Side-chain substitutions in a nanobody against an XkdX family protein

The target was an XkdX family protein, possibly a single domain of it, with this sequence: MPIDWYTYIKGFYEDGLWTKKQVHDVVAAGRITPEQYEEITGDPYDPDSPPNEDENVTNSEQEA

The starting design was a nanobody of 124 residues: DVQLVESGGGLVQPGGSLRLSCAYSGSLGDYYDIDWYRQAPGKERELVAGIGYVADTGADSTNYADSVKGRFTISRDSAKNTVYLQMNSLKPEDTAVYYCNAFDVSRRGAGDYWGQGTQVTVSS

Backbone model:
């Protein structure tokens, strides 16, 4: 991957343009690391519990 | 959505050449990579070459796996919405299904798009 995606994704998230779900999806796509997800969102990365797409999730529990 | 179509695969003898094409339909964002991956039977998919575009600079960036450096060249023709992988000095170990991937980022989100793959077979 020639581009450093962390810089652009962090900027969009901090500007309120991206949701936690969108940041989570790009970890699953292998574009940023789980550690970078945590740095951006403040939440630990859980591959089995993606956040809701339209709001910040305040806990890591998911309804099945 | 962006759709990707690979072409140019086939059967070739060792030492031969092929040129793969990845044509994309639709619009990519201001920041995107177009990458070639390959997967041989029983192996994990691996990155072969990538080309990135950042609208801020207008310049392309490229990278290559060590196993293909000096033999493969990635290039972009933005007027045709196509990325090429020129593969020279092909070896039997280059045999794989080759996949084109586009990943783009904008203020609205990311897109991650994959083609169907094209078979490259290097055999005498």

All structures and outcomes here were computed rather than measured. Residues are numbered sequentially along each chain, not by an antibody scheme.

The binder's CDR3 loop laid Phe103, Val105, Arg107 and Ala110 across a largely hydrophobic patch that included the target's Trp5, Phe12, Leu17, Trp18 and Val26. In CDR1, Tyr31 rested against the target's Trp5, Tyr8 and Phe12, while Asp33 sat near the target's N-terminus. The binder's Asp35, Asn101 and Asp112 made polar contacts with the target's Arg31. Each trial altered the best binder so far, called the parent sequence.

1. Val54→Leu/Gly109→Ile was predicted to bind the target more loosely than the starting design. In CDR2, leucine kept valine's contact with the target's Ile3 and also reached Tyr8. Position 109 in CDR3 only grazed the target's Trp18 and Gln22, before and after. The contacts did not explain the decline, and the parent sequence stood.

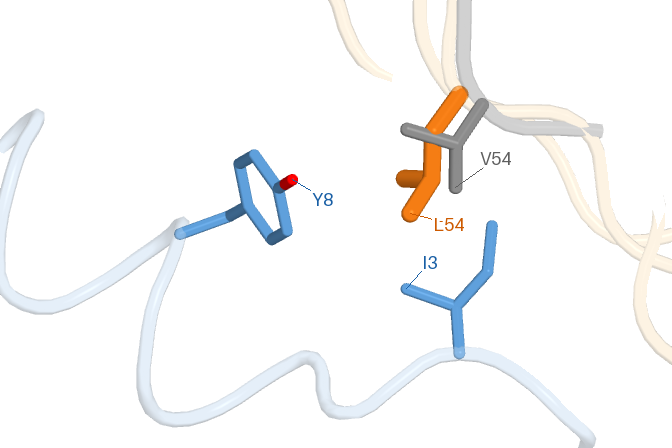
Val54→Leu beside the target's Ile3 and Tyr8, with the old side chain gray, the new one orange and target residues blue. These views use one predicted model apiece and draw its polar contacts as dashes; the text goes by what most predictions agree on, which may be fewer bonds.

2. Under Tyr32→Phe, the modelled interface became stronger. Either ring at this CDR1 position only brushed the target's Ile3 and Trp5, so direct contact did not account for the gain. Removing the hydroxyl may have helped the ring settle within the binder. This variant became the parent sequence.

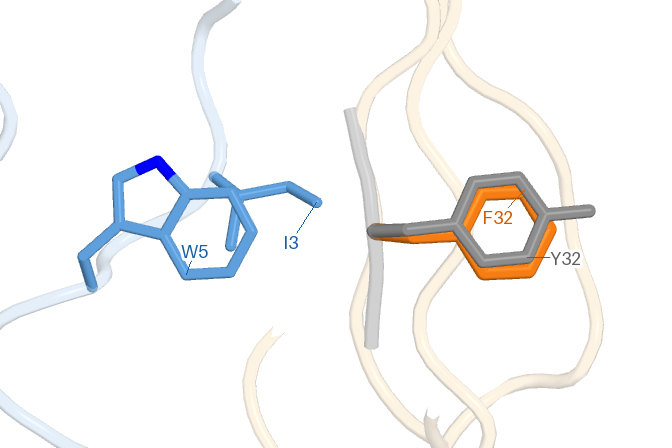
Tyr32→Phe with the target's Ile3 and Trp5.

3. Once Phe103→Leu/Gly109→Arg was made, the binder was expected to grip far more loosely than the parent sequence. Leucine still met the target's Trp5 and Arg31 but lost Val26, and Arg109 remained peripheral. The binder's Asp112 gained contact with the target's Ala29. A less well filled site at 103 was a plausible cause, though not an isolated one, and the pair was dropped.

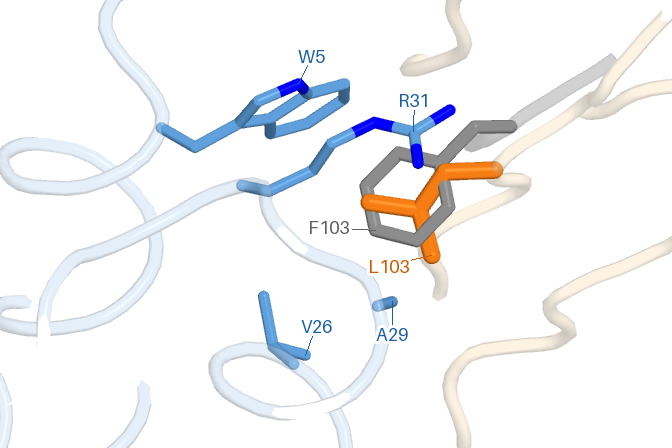
Phe103→Leu with the target's Trp5, Val26, Ala29 and Arg31.

4. Predicted affinity decreased following Asn101→Glu, which was not kept. This CDR3 residue traded a hydrogen bond to the target's Arg31 for a salt bridge. With the binder's Asp35 already beside that arginine, another carboxylate may have cost more in repulsion and lost hydration than it returned.

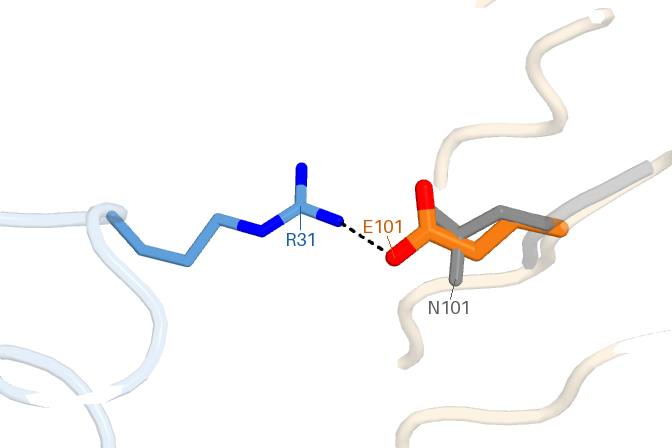
Asn101→Glu with the target's Arg31.

5. With Phe32→Gly, computed binding went down sharply. The position still lay only at the fringe of the target's Ile3 and Trp5, but a hydrogen bond that the parent sequence made from Asp56 in CDR2 to the target's Tyr8 disappeared. The ring probably supported the surrounding loops, and Phe32 was retained.

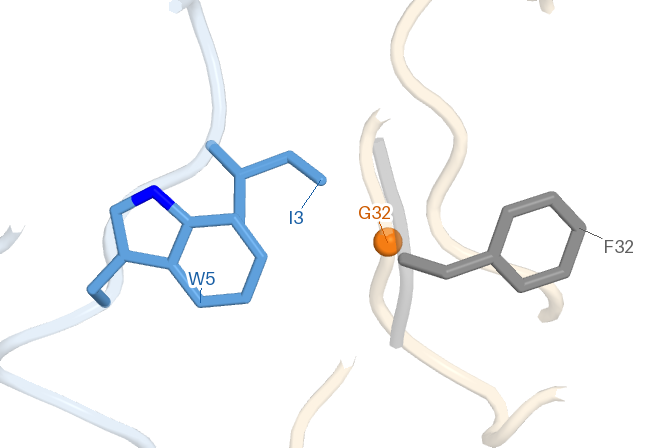
Phe32→Gly with the target's Ile3 and Trp5.

6. Asp33→Ile/Asp56→Gly was predicted to bind far more loosely, and no reliable pose emerged. In the parent sequence, Asp33 lay against the target's Met1 and Trp5, while Asp56 both touched and hydrogen-bonded to Tyr8. Neither replacement side chain could hydrogen-bond, but their separate effects were unknown. Both aspartates stayed.

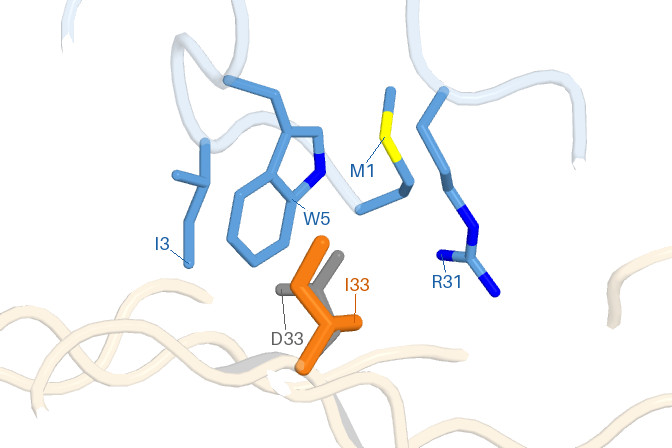
Asp33→Ile, laid onto the earlier design's pose, with the target's Met1, Ile3, Trp5 and Arg31.

7. Under Arg108→Leu, the modelled interface became weaker. This CDR3 residue hydrogen-bonded to the target's Gln22 through the backbone, and that bond survived, leaving the loss unexplained by contacts. Arginine, which was kept, may better suit an exposed position near a target with a net negative charge.

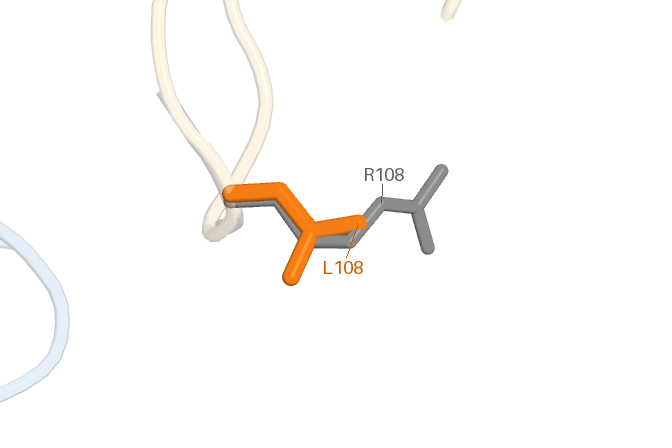
Arg108→Leu, with no target residue close enough to be drawn.

8. Once Ala110→Ile was made, the predicted grip was looser than that of the parent sequence. Isoleucine kept alanine's contact with the target's Trp18 and added Asp25 and Val26, while the binder's Asp33 picked up the target's Pro2. Despite these additions, the branched side chain may have crowded the site or kept water from the target's Asp25. Alanine stayed.

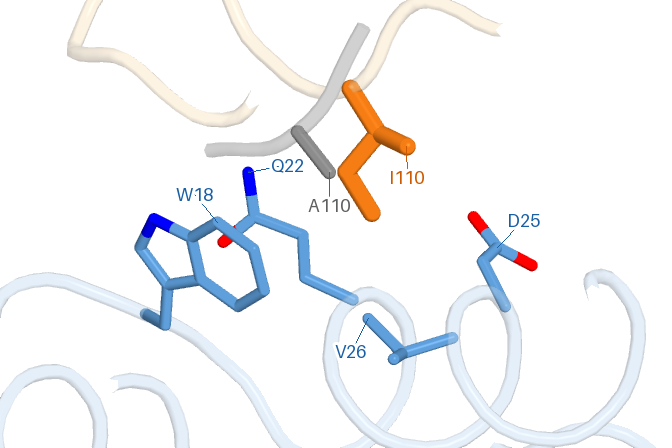
Ala110→Ile with the target's Trp18, Gln22, Asp25 and Val26.

9. Predicted affinity fell steeply following Tyr31→Gly/Phe103→Trp, and the binder could not be placed with confidence. Glycine removed the ring that had covered the target's Trp5, Tyr8 and Phe12. Tryptophan demanded more room where phenylalanine had met the target's Trp5, Val26 and Arg31. Either could have disrupted the fit, and neither was kept.

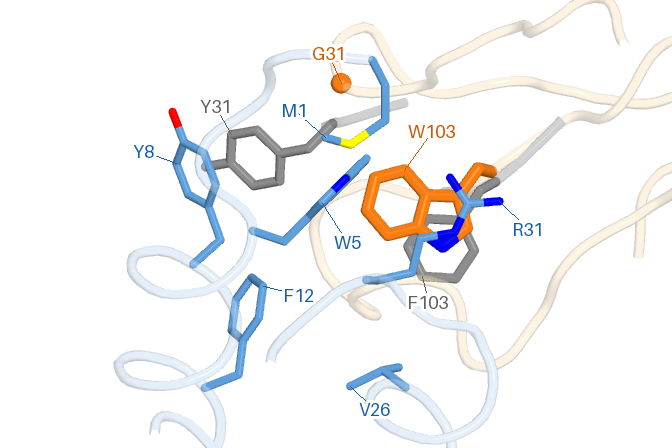
Tyr31→Gly/Phe103→Trp, laid onto the earlier design's pose, with the target's Met1, Trp5, Tyr8, Phe12, Val26 and Arg31.

10. With Tyr31→Phe/Phe103→Tyr, computed binding dropped a long way. Phe31 kept the target's Trp5 and Tyr8 but lost Phe12, and Tyr103 exchanged the target's Val26 for Ala29. The binder's Asp56 also lost its hydrogen bond to the target's Tyr8. Removing one hydroxyl and adding another apparently shifted both rings, and the pair was discarded.

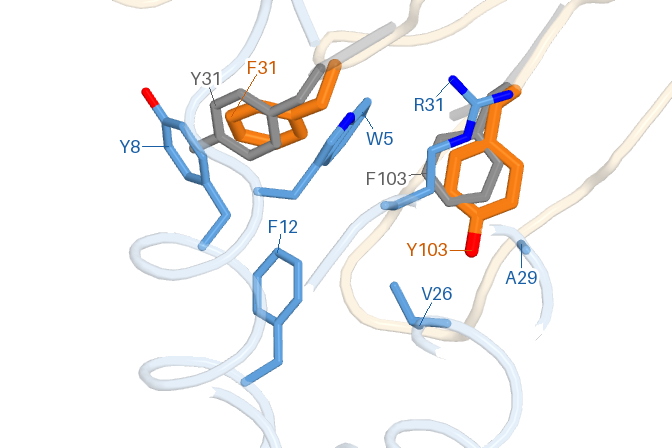
Tyr31→Phe/Phe103→Tyr with the target's Trp5, Tyr8, Phe12, Val26, Ala29 and Arg31.

11. Ser106→Asn/Gly109→Gln was predicted to bind much more loosely and was set aside. Position 106 kept its backbone hydrogen bond to the target's Trp18, and position 109 still only skimmed Trp18 and Gln22. The contacts offered no explanation, though this stretch of CDR3 may need small residues to hold its shape.

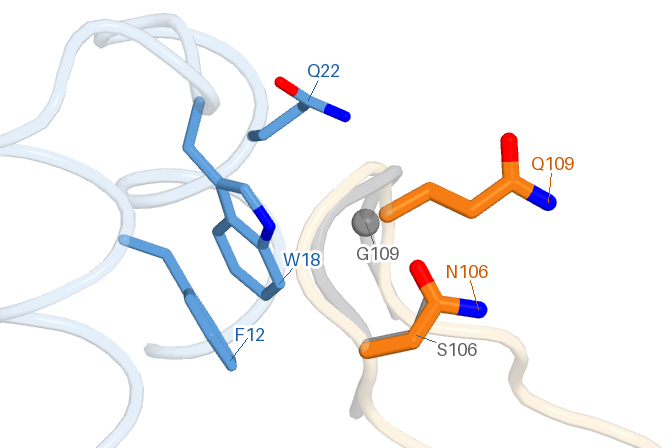
Ser106→Asn/Gly109→Gln with the target's Phe12, Trp18 and Gln22.

12. Under Gly52→Lys/Phe103→Tyr, the modelled interface became far weaker, with no dependable pose. Gly52 in CDR2 had made only glancing contact with the target's Ile3, and a long, charged side chain may not have fitted there. Tyr103 had already appeared in a poor variant, so lysine could not be singled out. The parent sequence was unchanged.

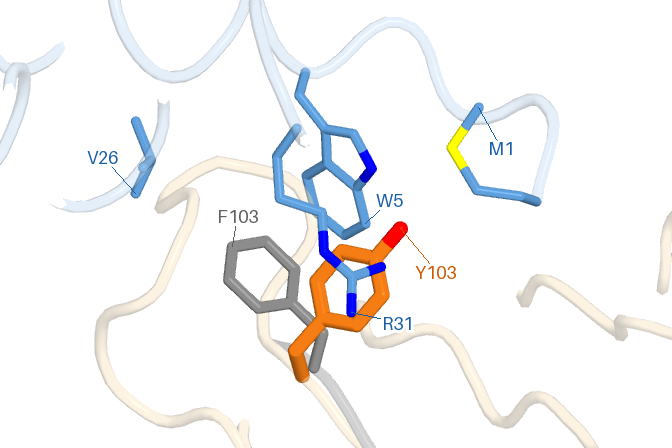
Phe103→Tyr, laid onto the earlier design's pose, with the target's Met1, Trp5, Val26 and Arg31.

13. Once Phe103→His/Ala110→Glu was made, the expected grip was far looser, and the pose was again uncertain. Both substitutions put polar groups where nonpolar side chains had met the target, at Trp5 and Val26 for position 103 and at Trp18 for position 110. Glutamate may also have been repelled by the target's Asp25. Neither was carried forward.

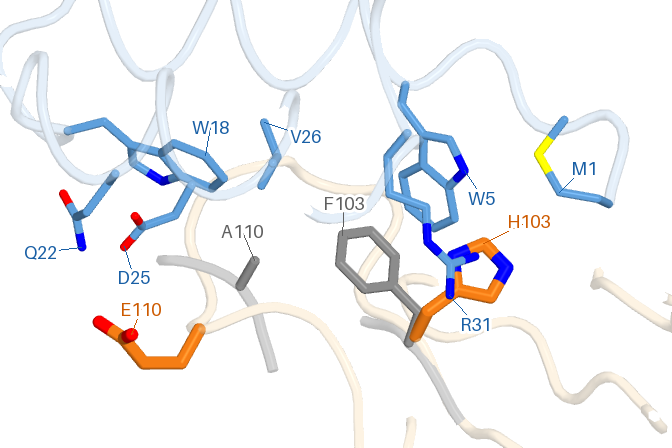
Phe103→His/Ala110→Glu, laid onto the earlier design's pose, with the target's Met1, Trp5, Trp18, Gln22, Asp25, Val26 and Arg31.

14. Predicted affinity increased following Asp33→Glu/Asp104→Glu. Longer by one methylene, Glu33 kept the target's Met1 and Trp5 and added contact with Pro2, a hydrogen bond to Trp5 and a salt bridge with Arg31. In CDR3, Glu104 grazed the target's Trp5, where aspartate had made no steady contact. The binder's framework Ser61 also gained a hydrogen bond to the backbone of the target's Pro2. The contacts pointed toward Glu33, but neither substitution was tested alone, and both entered the parent sequence.

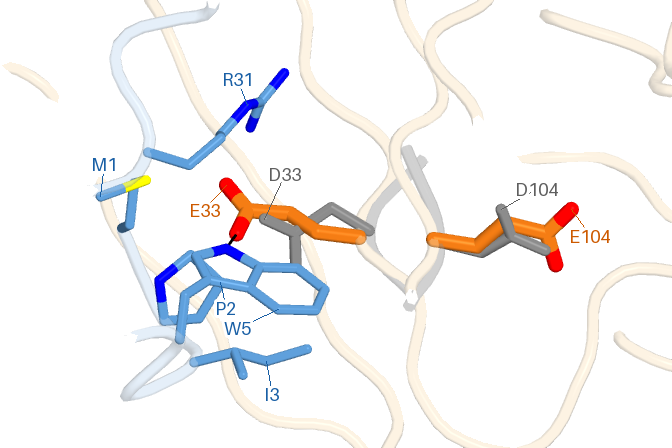
Asp33→Glu/Asp104→Glu with the target's Met1, Pro2, Ile3, Trp5 and Arg31.

15. With Asn101→Lys, computed binding went down. A positive charge now sat near the target's Arg31 in place of a hydrogen bond. The binder's Glu33 lost its contact with the target's Pro2 and its hydrogen bond to Trp5, and Ser61 switched to the backbone of the target's Met1. Since glutamate had also fared worse, this site seemed to prefer a compact, neutral side chain, and Asn101 stayed.

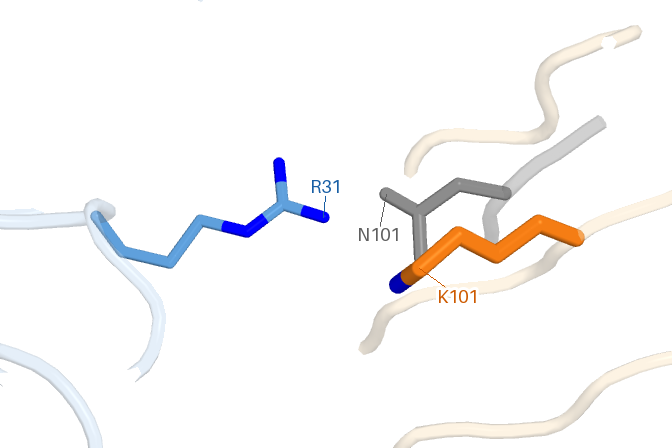
Asn101→Lys with the target's Arg31.

16. Tyr31→Phe/Tyr53→Phe was predicted to bind far more loosely. Position 31 exchanged the target's Phe12 for Trp5, while position 53 in CDR2 stayed at the edge of the target's Ile3. The binder's Asp112 gained a salt bridge with the target's Arg31, but Asp56 lost its hydrogen bond to Tyr8. The same Phe12 and Tyr8 losses had occurred in trial 10, suggesting that the Tyr31 hydroxyl helped position this region. Both tyrosines were kept.

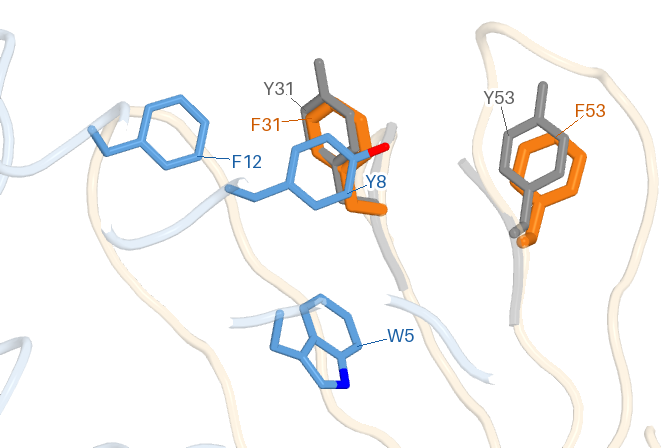
Tyr31→Phe/Tyr53→Phe with the target's Trp5, Tyr8 and Phe12.

17. Under Phe103→Ser, the modelled interface became far weaker. Serine still touched the target's Trp5 and hydrogen-bonded to Arg31, but no longer reached Val26. The binder's Asp112 gained a salt bridge with the target's Arg31 while Asp35 lost one, and Glu33 lost its hydrogen bond to the target's Trp5. This single substitution suggested that the ring both filled the site and organized its polar neighbours, and Phe103 was retained.

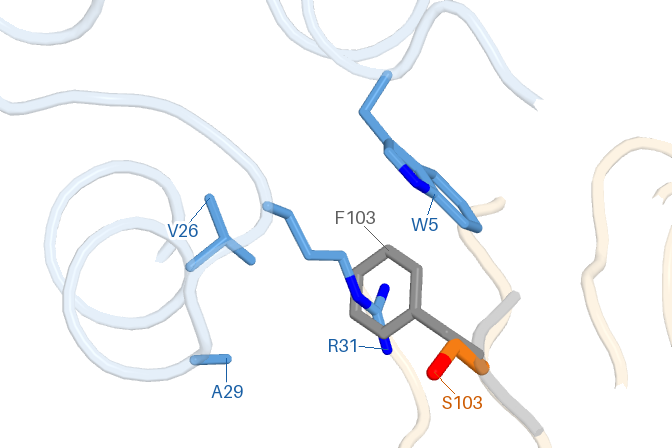
Phe103→Ser with the target's Trp5, Val26, Ala29 and Arg31.

The best design came from trial 14 and carried Tyr32→Phe/Asp33→Glu/Asp104→Glu. It was predicted to bind far better than the starting design, with moderate confidence in the modelled interface. Its sequence was: DVQLVESGGGLVQPGGSLRLSCAYSGSLGDYFEIDWYRQAPGKERELVAGIGYVADTGADSTNYADSVKGRFTISRDSAKNTVYLQMNSLKPEDTAVYYCNAFEVSRRGAGDYWGQGTQVTVSS

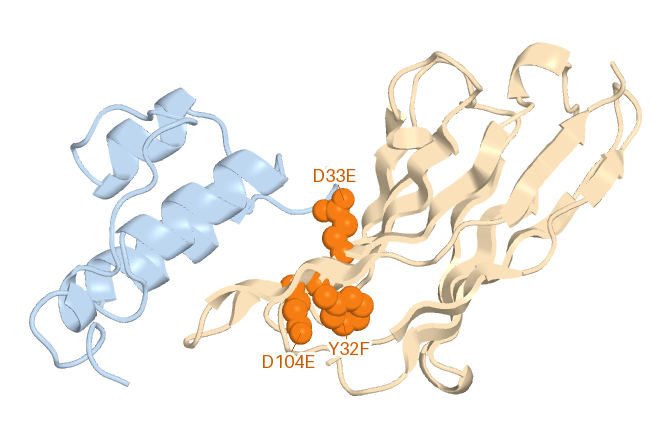
The whole final complex, with the target pale blue, the binder pale orange and side chains that differ from the start as orange spheres.

For this target, the predictions favored a close nonpolar fit bordered by well-placed polar groups. The binder's Phe103 spanned the target's Trp5, Val26 and Arg31, and every variant replacing it fared far worse, although only serine was tested alone. Tyr31 covered the target's Tyr8 and Phe12, with Asp56 hydrogen-bonding to Tyr8. Val105, Arg107 and a small Ala110 covered the target's surface around Phe12, Leu17 and Trp18, while positions 106 and 108 supplied backbone hydrogen bonds. Around the target's Arg31, the favored arrangement was acidic Glu33 and Asp35 with neutral Asn101. Phenylalanine was preferred at 32, arginine at 108, and glutamate at 104 when paired with Glu33.

The predictions argued against either charge at 101, extra bulk at 110 and removal of the ring at 32. Replacing Tyr31 or the glycines at 52 and 109 also looked unfavorable, though only in paired substitutions. An added contact or salt bridge did not by itself improve predicted binding.